Q: The target is a DUF4142 domain-containing protein from Hymenobacter: MRGSLLLSFPSRPLLFSLAVAWLTACSSDGGGKDAVESATAQNESKISSADVTEKQEADARFLVKTTSNALLEVELAKLAQARATTPAVRAYGTRLVQNRLDLLAALRTLADAKKLALPAALGADEQAAYHEVSTKTGNELDKSIMKLLVKAQKQDDNAFDDMKDDAYDGDIRGFAAKYQRPVSEELDGAKEVADVTDDLP

The starting binder is a nanobody, numbered sequentially along its chain: EVQLVESGGGLVQPGGSLTLSCAASGFTISSYPLAWYRQAPGKKRELVAGVSRTGFTIYMDSVKGRFTISRDNAKNSVYLQMNSLRAEDTAVYYCAAFRVGFLEEFYWGQGTLVTVSS

A: All structures and binding effects here are computed rather than measured, so they may be mistaken.

Q: What does tyrosine in place of Phe98, in the binder's CDR3, do?

A: It gives a predicted loss. Phe98 rests against target Ala105 and Arg108, while the candidate has no reliable placement. The added hydroxyl may be hard to accommodate there.

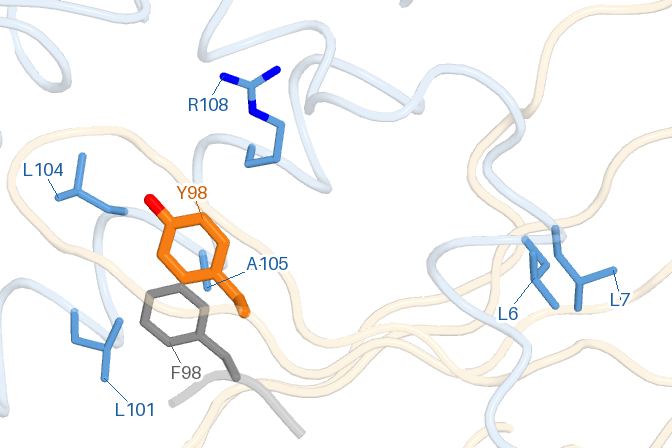
Tyrosine (orange) in place of Phe98 (gray), with target residues in blue, including Ala105 and Arg108. Each close-up shows one of several predicted models, with close polar atoms joined by dashes; the discussion ignores those that don't recur across predictions.

Q: And tryptophan in place of Phe98?

A: The predicted loss is large. The model cannot settle on a binding arrangement, perhaps because the double ring is too bulky for the space beside target Ala105 and Arg108.

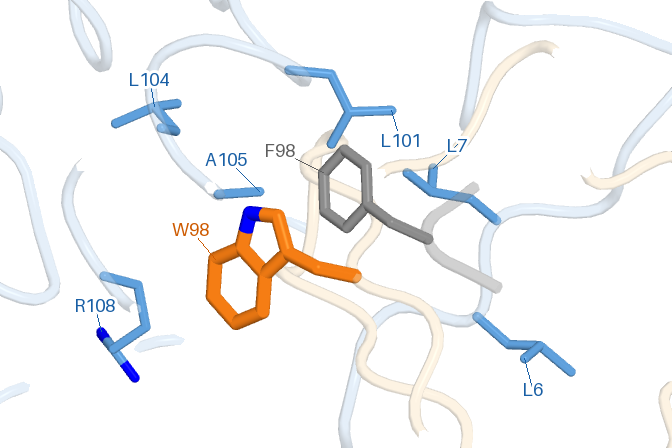
Tryptophan in place of Phe98, with target Leu101, Leu104, Ala105 and Arg108.

Q: What about methionine in place of Tyr59, in CDR2?

A: That is a predicted loss. Tyr59 only grazes target Ala113, and the candidate's placement is uncertain, so the contacts offer little explanation.

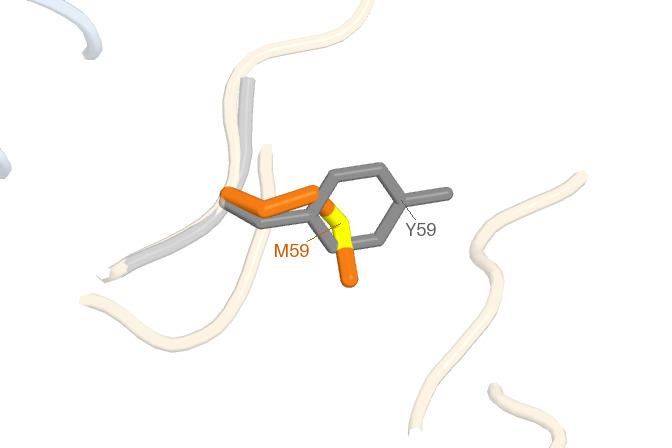
Methionine in place of Tyr59, overlaid on the incumbent's pose, with no target residue near enough to draw.

Q: How does tyrosine in place of Glu105, in CDR3, fare?

A: Predicted binding is about unchanged, and the incumbent stays. The binder shifts, but neither side chain makes a lasting contact with the target.

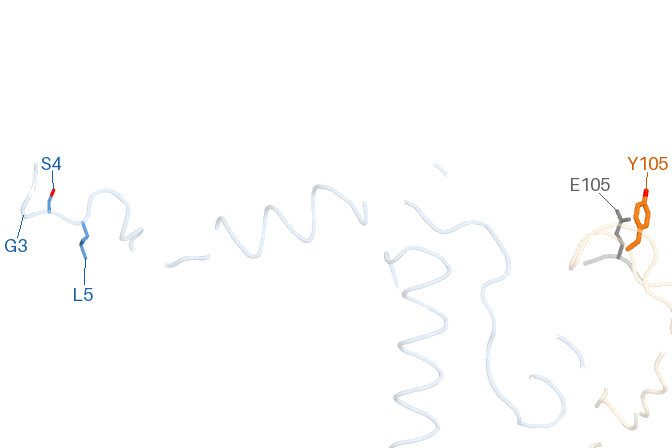
Tyrosine in place of Glu105, with target Gly3, Ser4 and Leu5.

Q: What happens with lysine in place of Phe98?

A: A large predicted loss follows. A flexible, positive chain replaces the ring beside target Arg108, and no dependable pose emerges. Charge repulsion may contribute, but all three replacements suggest that this spot suits a nonpolar ring of phenylalanine's size.

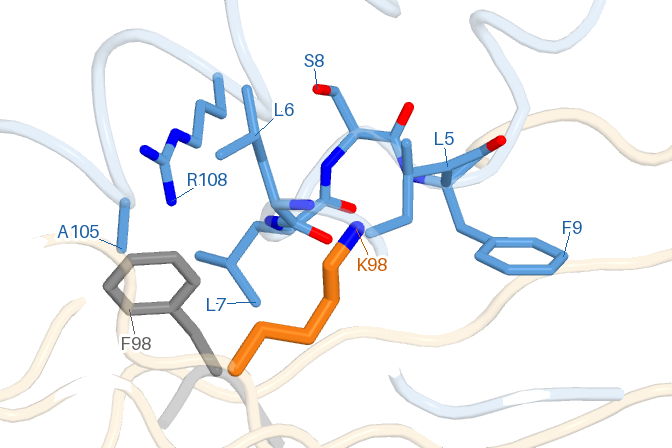
Lysine in place of Phe98, overlaid on the incumbent's pose, with target residues including Ala105 and Arg108.

Q: And glycine in place of Phe102, in CDR3?

A: The prediction is roughly level, so the incumbent stands. Phe102 lies against target Glu75, whereas glycine just brushes target Leu101 in a shifted pose. The ring seems dispensable in this design.

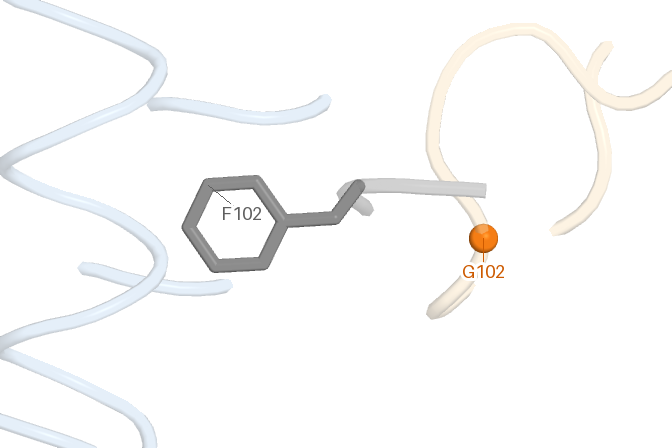
Glycine in place of Phe102, with the incumbent overlaid on the new pose and no target residue within drawing range.

Q: What comes of asparagine in place of Phe56, in CDR2?

A: It brings a large predicted loss. Phe56 nestles against Gly174, Phe175, Lys178 and Tyr179 on a target helix, and the candidate cannot be placed with confidence. A small polar amide probably cannot replace the ring's broad hydrophobic contact.

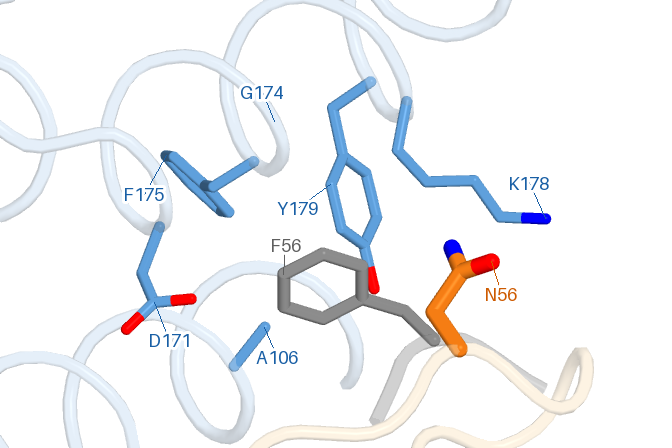
Asparagine in place of Phe56, overlaid on the incumbent's pose, with target Gly174, Phe175, Lys178 and Tyr179.

Q: What about glycine in place of Ala35, in CDR1?

A: This too is a large predicted loss. Ala35 only skims target Thr109, and the candidate's pose is unresolved. So light a contact hardly explains the result, though the methyl group may support the binder's own structure.

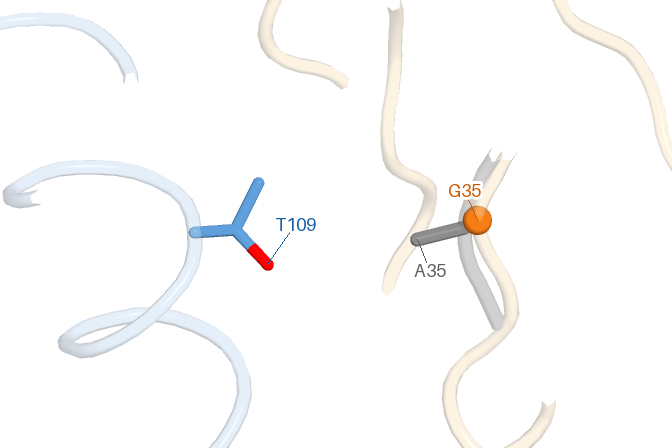
Glycine in place of Ala35, with target Thr109.

Q: How does serine in place of Thr54, in CDR2, fare?

A: It produces a large predicted gain and becomes the incumbent. Thr54 makes only glancing contact with target Asp102, Lys178 and Tyr179. In the shifted pose, serine forms backbone hydrogen bonds with Asp102 and Lys178, bonds to Asp102 through its hydroxyl, and sits against Tyr179.

Binder Phe56 also reaches target Leu110, although binder Arg53 loses its salt bridge to Asp102. Removing threonine's methyl group plausibly lets the loop settle closer while keeping a hydroxyl.

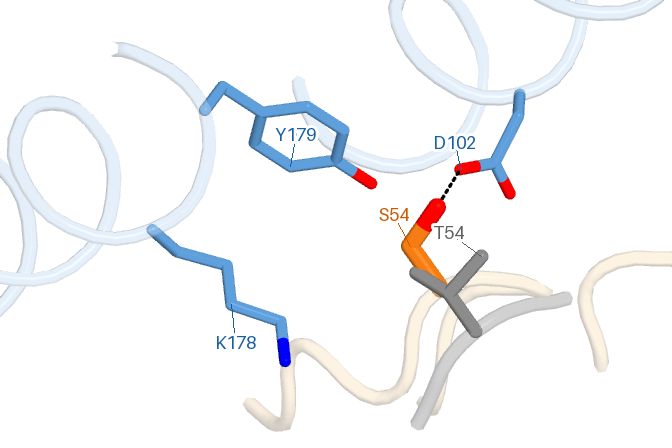
Serine in place of Thr54, with target Asp102, Lys178 and Tyr179.

Q: With Ser54 carried forward, what does glutamine in place of Arg99, in CDR3, do?

A: The result is a predicted gain, making this the incumbent. Arg99 has no stable target contact, and glutamine merely grazes target Leu101, so the benefit may be indirect.

As the pose shifts, binder Val100 trades target Leu101 for Arg108, and binder Ser54 goes from leaning on target Tyr179 to hydrogen bonding with it. Binder Arg53 gives up a hydrogen bond to target Asn99.

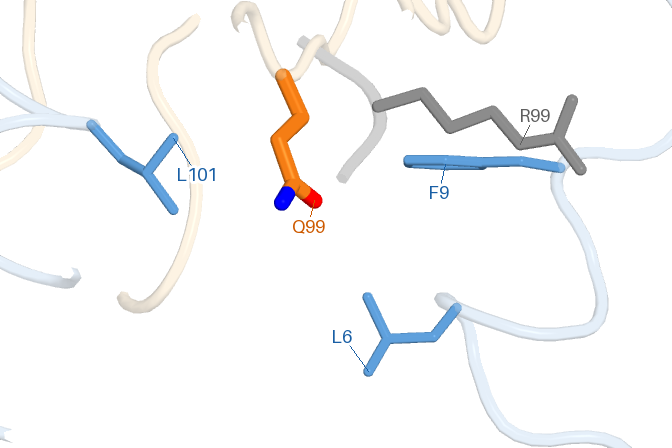
Glutamine in place of Arg99, with the previous binder overlaid on the new pose, beside target Leu6, Phe9 and Leu101.

Q: With Ser54 and Gln99 both kept, what about leucine in place of Tyr107, in CDR3?

A: It shows a predicted loss. Neither residue contacts the target consistently, so the shifted pose may be responsible. Some contacts form elsewhere, but binder Val100 leaves target Leu104 and Arg108, and binder Ser54 loses its hydrogen bond to target Tyr179.

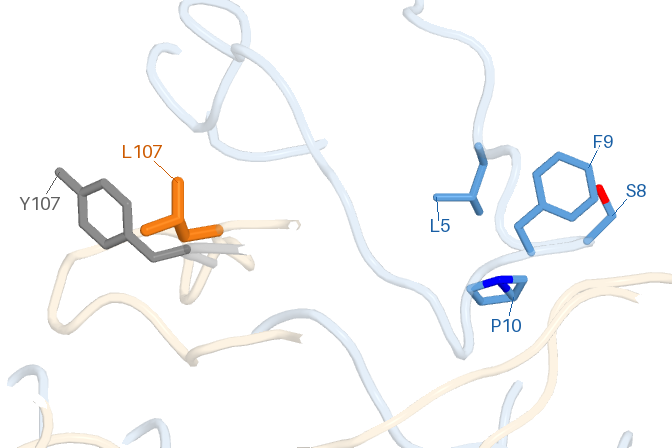
Leucine in place of Tyr107, with target Leu5, Ser8, Phe9 and Pro10.

Q: And serine in place of Gly50, in CDR2?

A: The model predicts a large loss. Glycine scarcely reaches target Thr109, while serine presses against it and adds a hydrogen bond. However, binder Ile58 loses target Ala113 and Asp171, and binder Phe56 trades target Ala106 for Gly174. The new side chain may act as a wedge, costing more in packing than its bond returns.

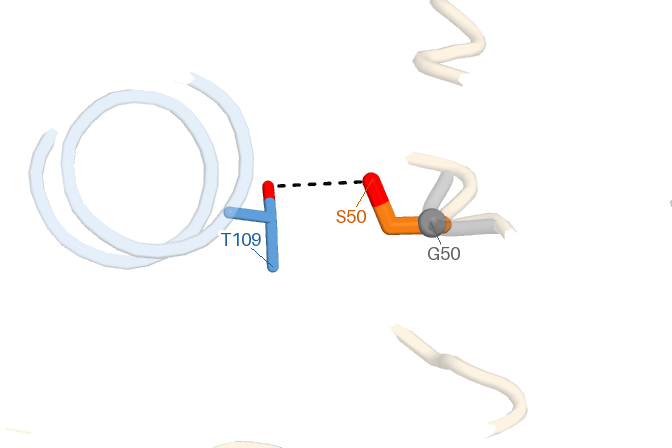
Serine in place of Gly50, with the incumbent overlaid on the new pose, beside target Thr109.

Q: What happens with aspartate in place of Ser54?

A: That mutation causes a large predicted loss. Aspartate forms a salt bridge with target Lys178, but forfeits serine's hydrogen bonds and puts negative charge near target Asp102. Binder Ser52 also loses its hydrogen bond to target Tyr179. Repulsion and the broken network probably outweigh the new ion pair.

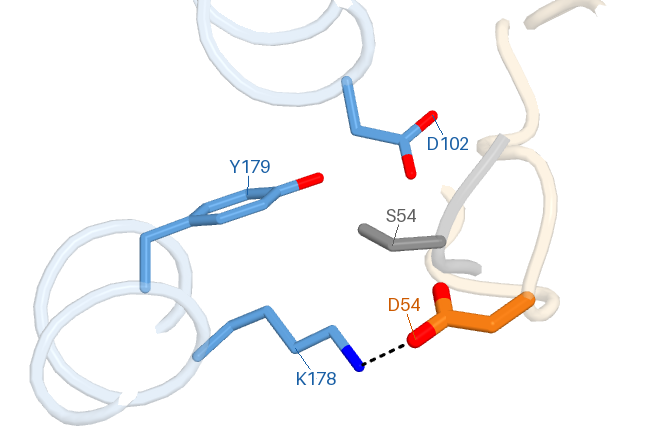
Aspartate in place of Ser54, with target Asp102, Lys178 and Tyr179.

Q: What comes of isoleucine in place of Glu105?

A: There is a large predicted loss. Glu105 has no regular target partner, and isoleucine only brushes target Arg108. CDR3 contacts rearrange, with Phe98 and Leu103 taking over from Val100 at target Arg108 and Leu104. Since tyrosine is tolerated here in the starting design, isoleucine's branched shape may matter more than the missing charge.

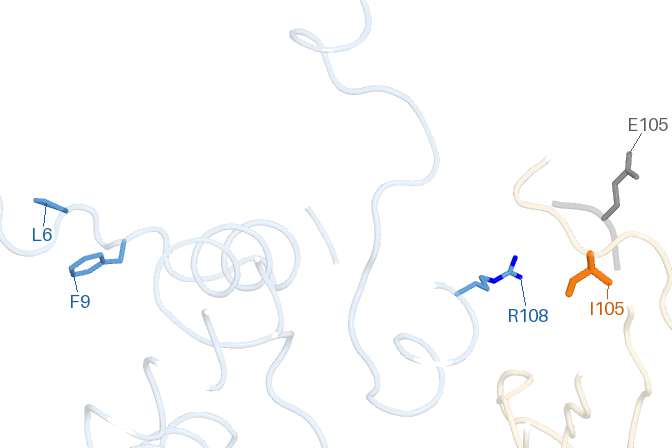
Isoleucine in place of Glu105, with target Leu6, Phe9 and Arg108.

Q: How about lysine in place of Tyr107?

A: The predicted loss is large. Neither side chain holds a target contact, yet binder Val100 separates from target Leu104 and Arg108, and binder Phe102 from target Ala121. Leucine also dislodges Val100, which suggests that Tyr107 helps position CDR3.

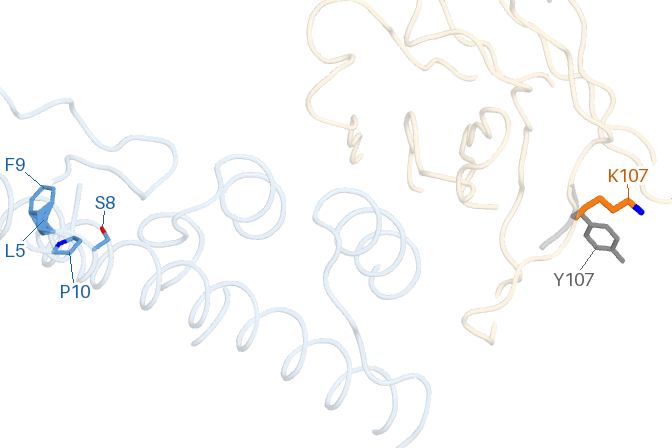
Lysine in place of Tyr107, with target Leu5, Ser8, Phe9 and Pro10.

Q: What does threonine in place of Ile58, in CDR2, do?

A: It leads to a predicted loss. Isoleucine spans target Thr109, Leu110, Ala113 and Asp171. Threonine keeps Thr109 and Leu110 and hydrogen bonds to the former, which apparently does not make up for its smaller nonpolar surface.

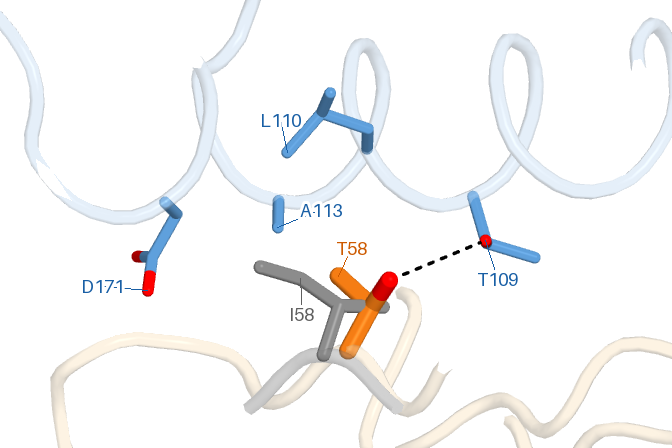
Threonine in place of Ile58, with target Thr109, Leu110, Ala113 and Asp171.

Q: And glycine in place of Glu104, in CDR3?

A: A loss is predicted. Glu104 forms a salt bridge with target Arg108, which glycine hardly reaches, and binder Val100 slips off target Leu104 and Arg108. Both the missing charge and a looser loop could contribute.

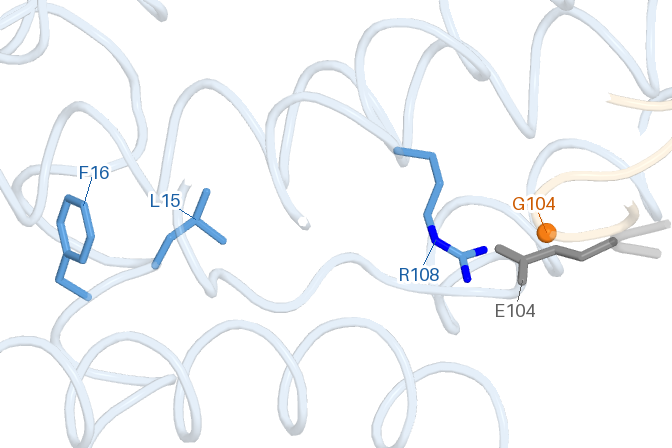
Glycine in place of Glu104, with target Leu15, Phe16 and Arg108.

Q: What about glutamate in place of Ser54?

A: This candidate registers a predicted loss. Glutamate keeps the backbone hydrogen bond to target Asp102 and lies against target Tyr179 and Pro182, but serine's other hydrogen bonds disappear. Like aspartate, it brings negative charge near Asp102, though its longer chain may soften the penalty.

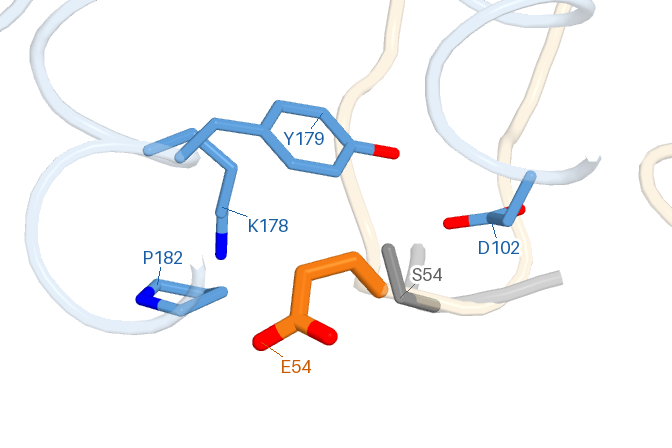
Glutamate in place of Ser54, with target Asp102, Lys178, Tyr179 and Pro182.

Q: Which design is best overall?

A: The incumbent with serine in place of Thr54 and glutamine in place of Arg99 has a large predicted gain over the start and a confidently modelled interface. Its sequence is: EVQLVESGGGLVQPGGSLTLSCAASGFTISSYPLAWYRQAPGKKRELVAGVSRSGFTIYMDSVKGRFTISRDNAKNSVYLQMNSLRAEDTAVYYCAAFQVGFLEEFYWGQGTLVTVSS

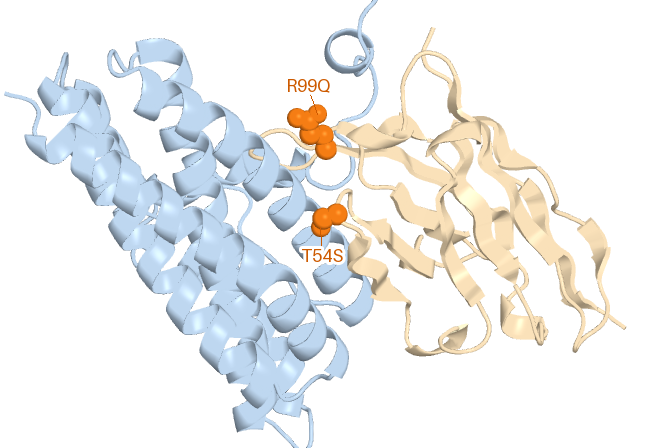
The whole final complex, with the target pale blue, the binder pale orange, and the Ser54 and Gln99 side chains as orange spheres.

Q: What does this target want from a binder?

A: The predictions favor close hydrophobic packing against its helices: binder Phe56 by target Phe175 and Tyr179, binder Ile58 across target Thr109 and Leu110, and binder Phe98 on target Ala105. They also favor a small, neutral hydroxyl at binder position 54, facing target Asp102, and an acid at binder position 104 for target Arg108.

Elsewhere in the binder, they prefer glutamine to arginine at 99 and favor keeping Ala35, Gly50, Tyr59 and Tyr107, despite little direct contact. They argue against acids at 54, added bulk at 50, isoleucine at 105, larger or more polar residues at 98, and trading broad packing for an isolated hydrogen bond.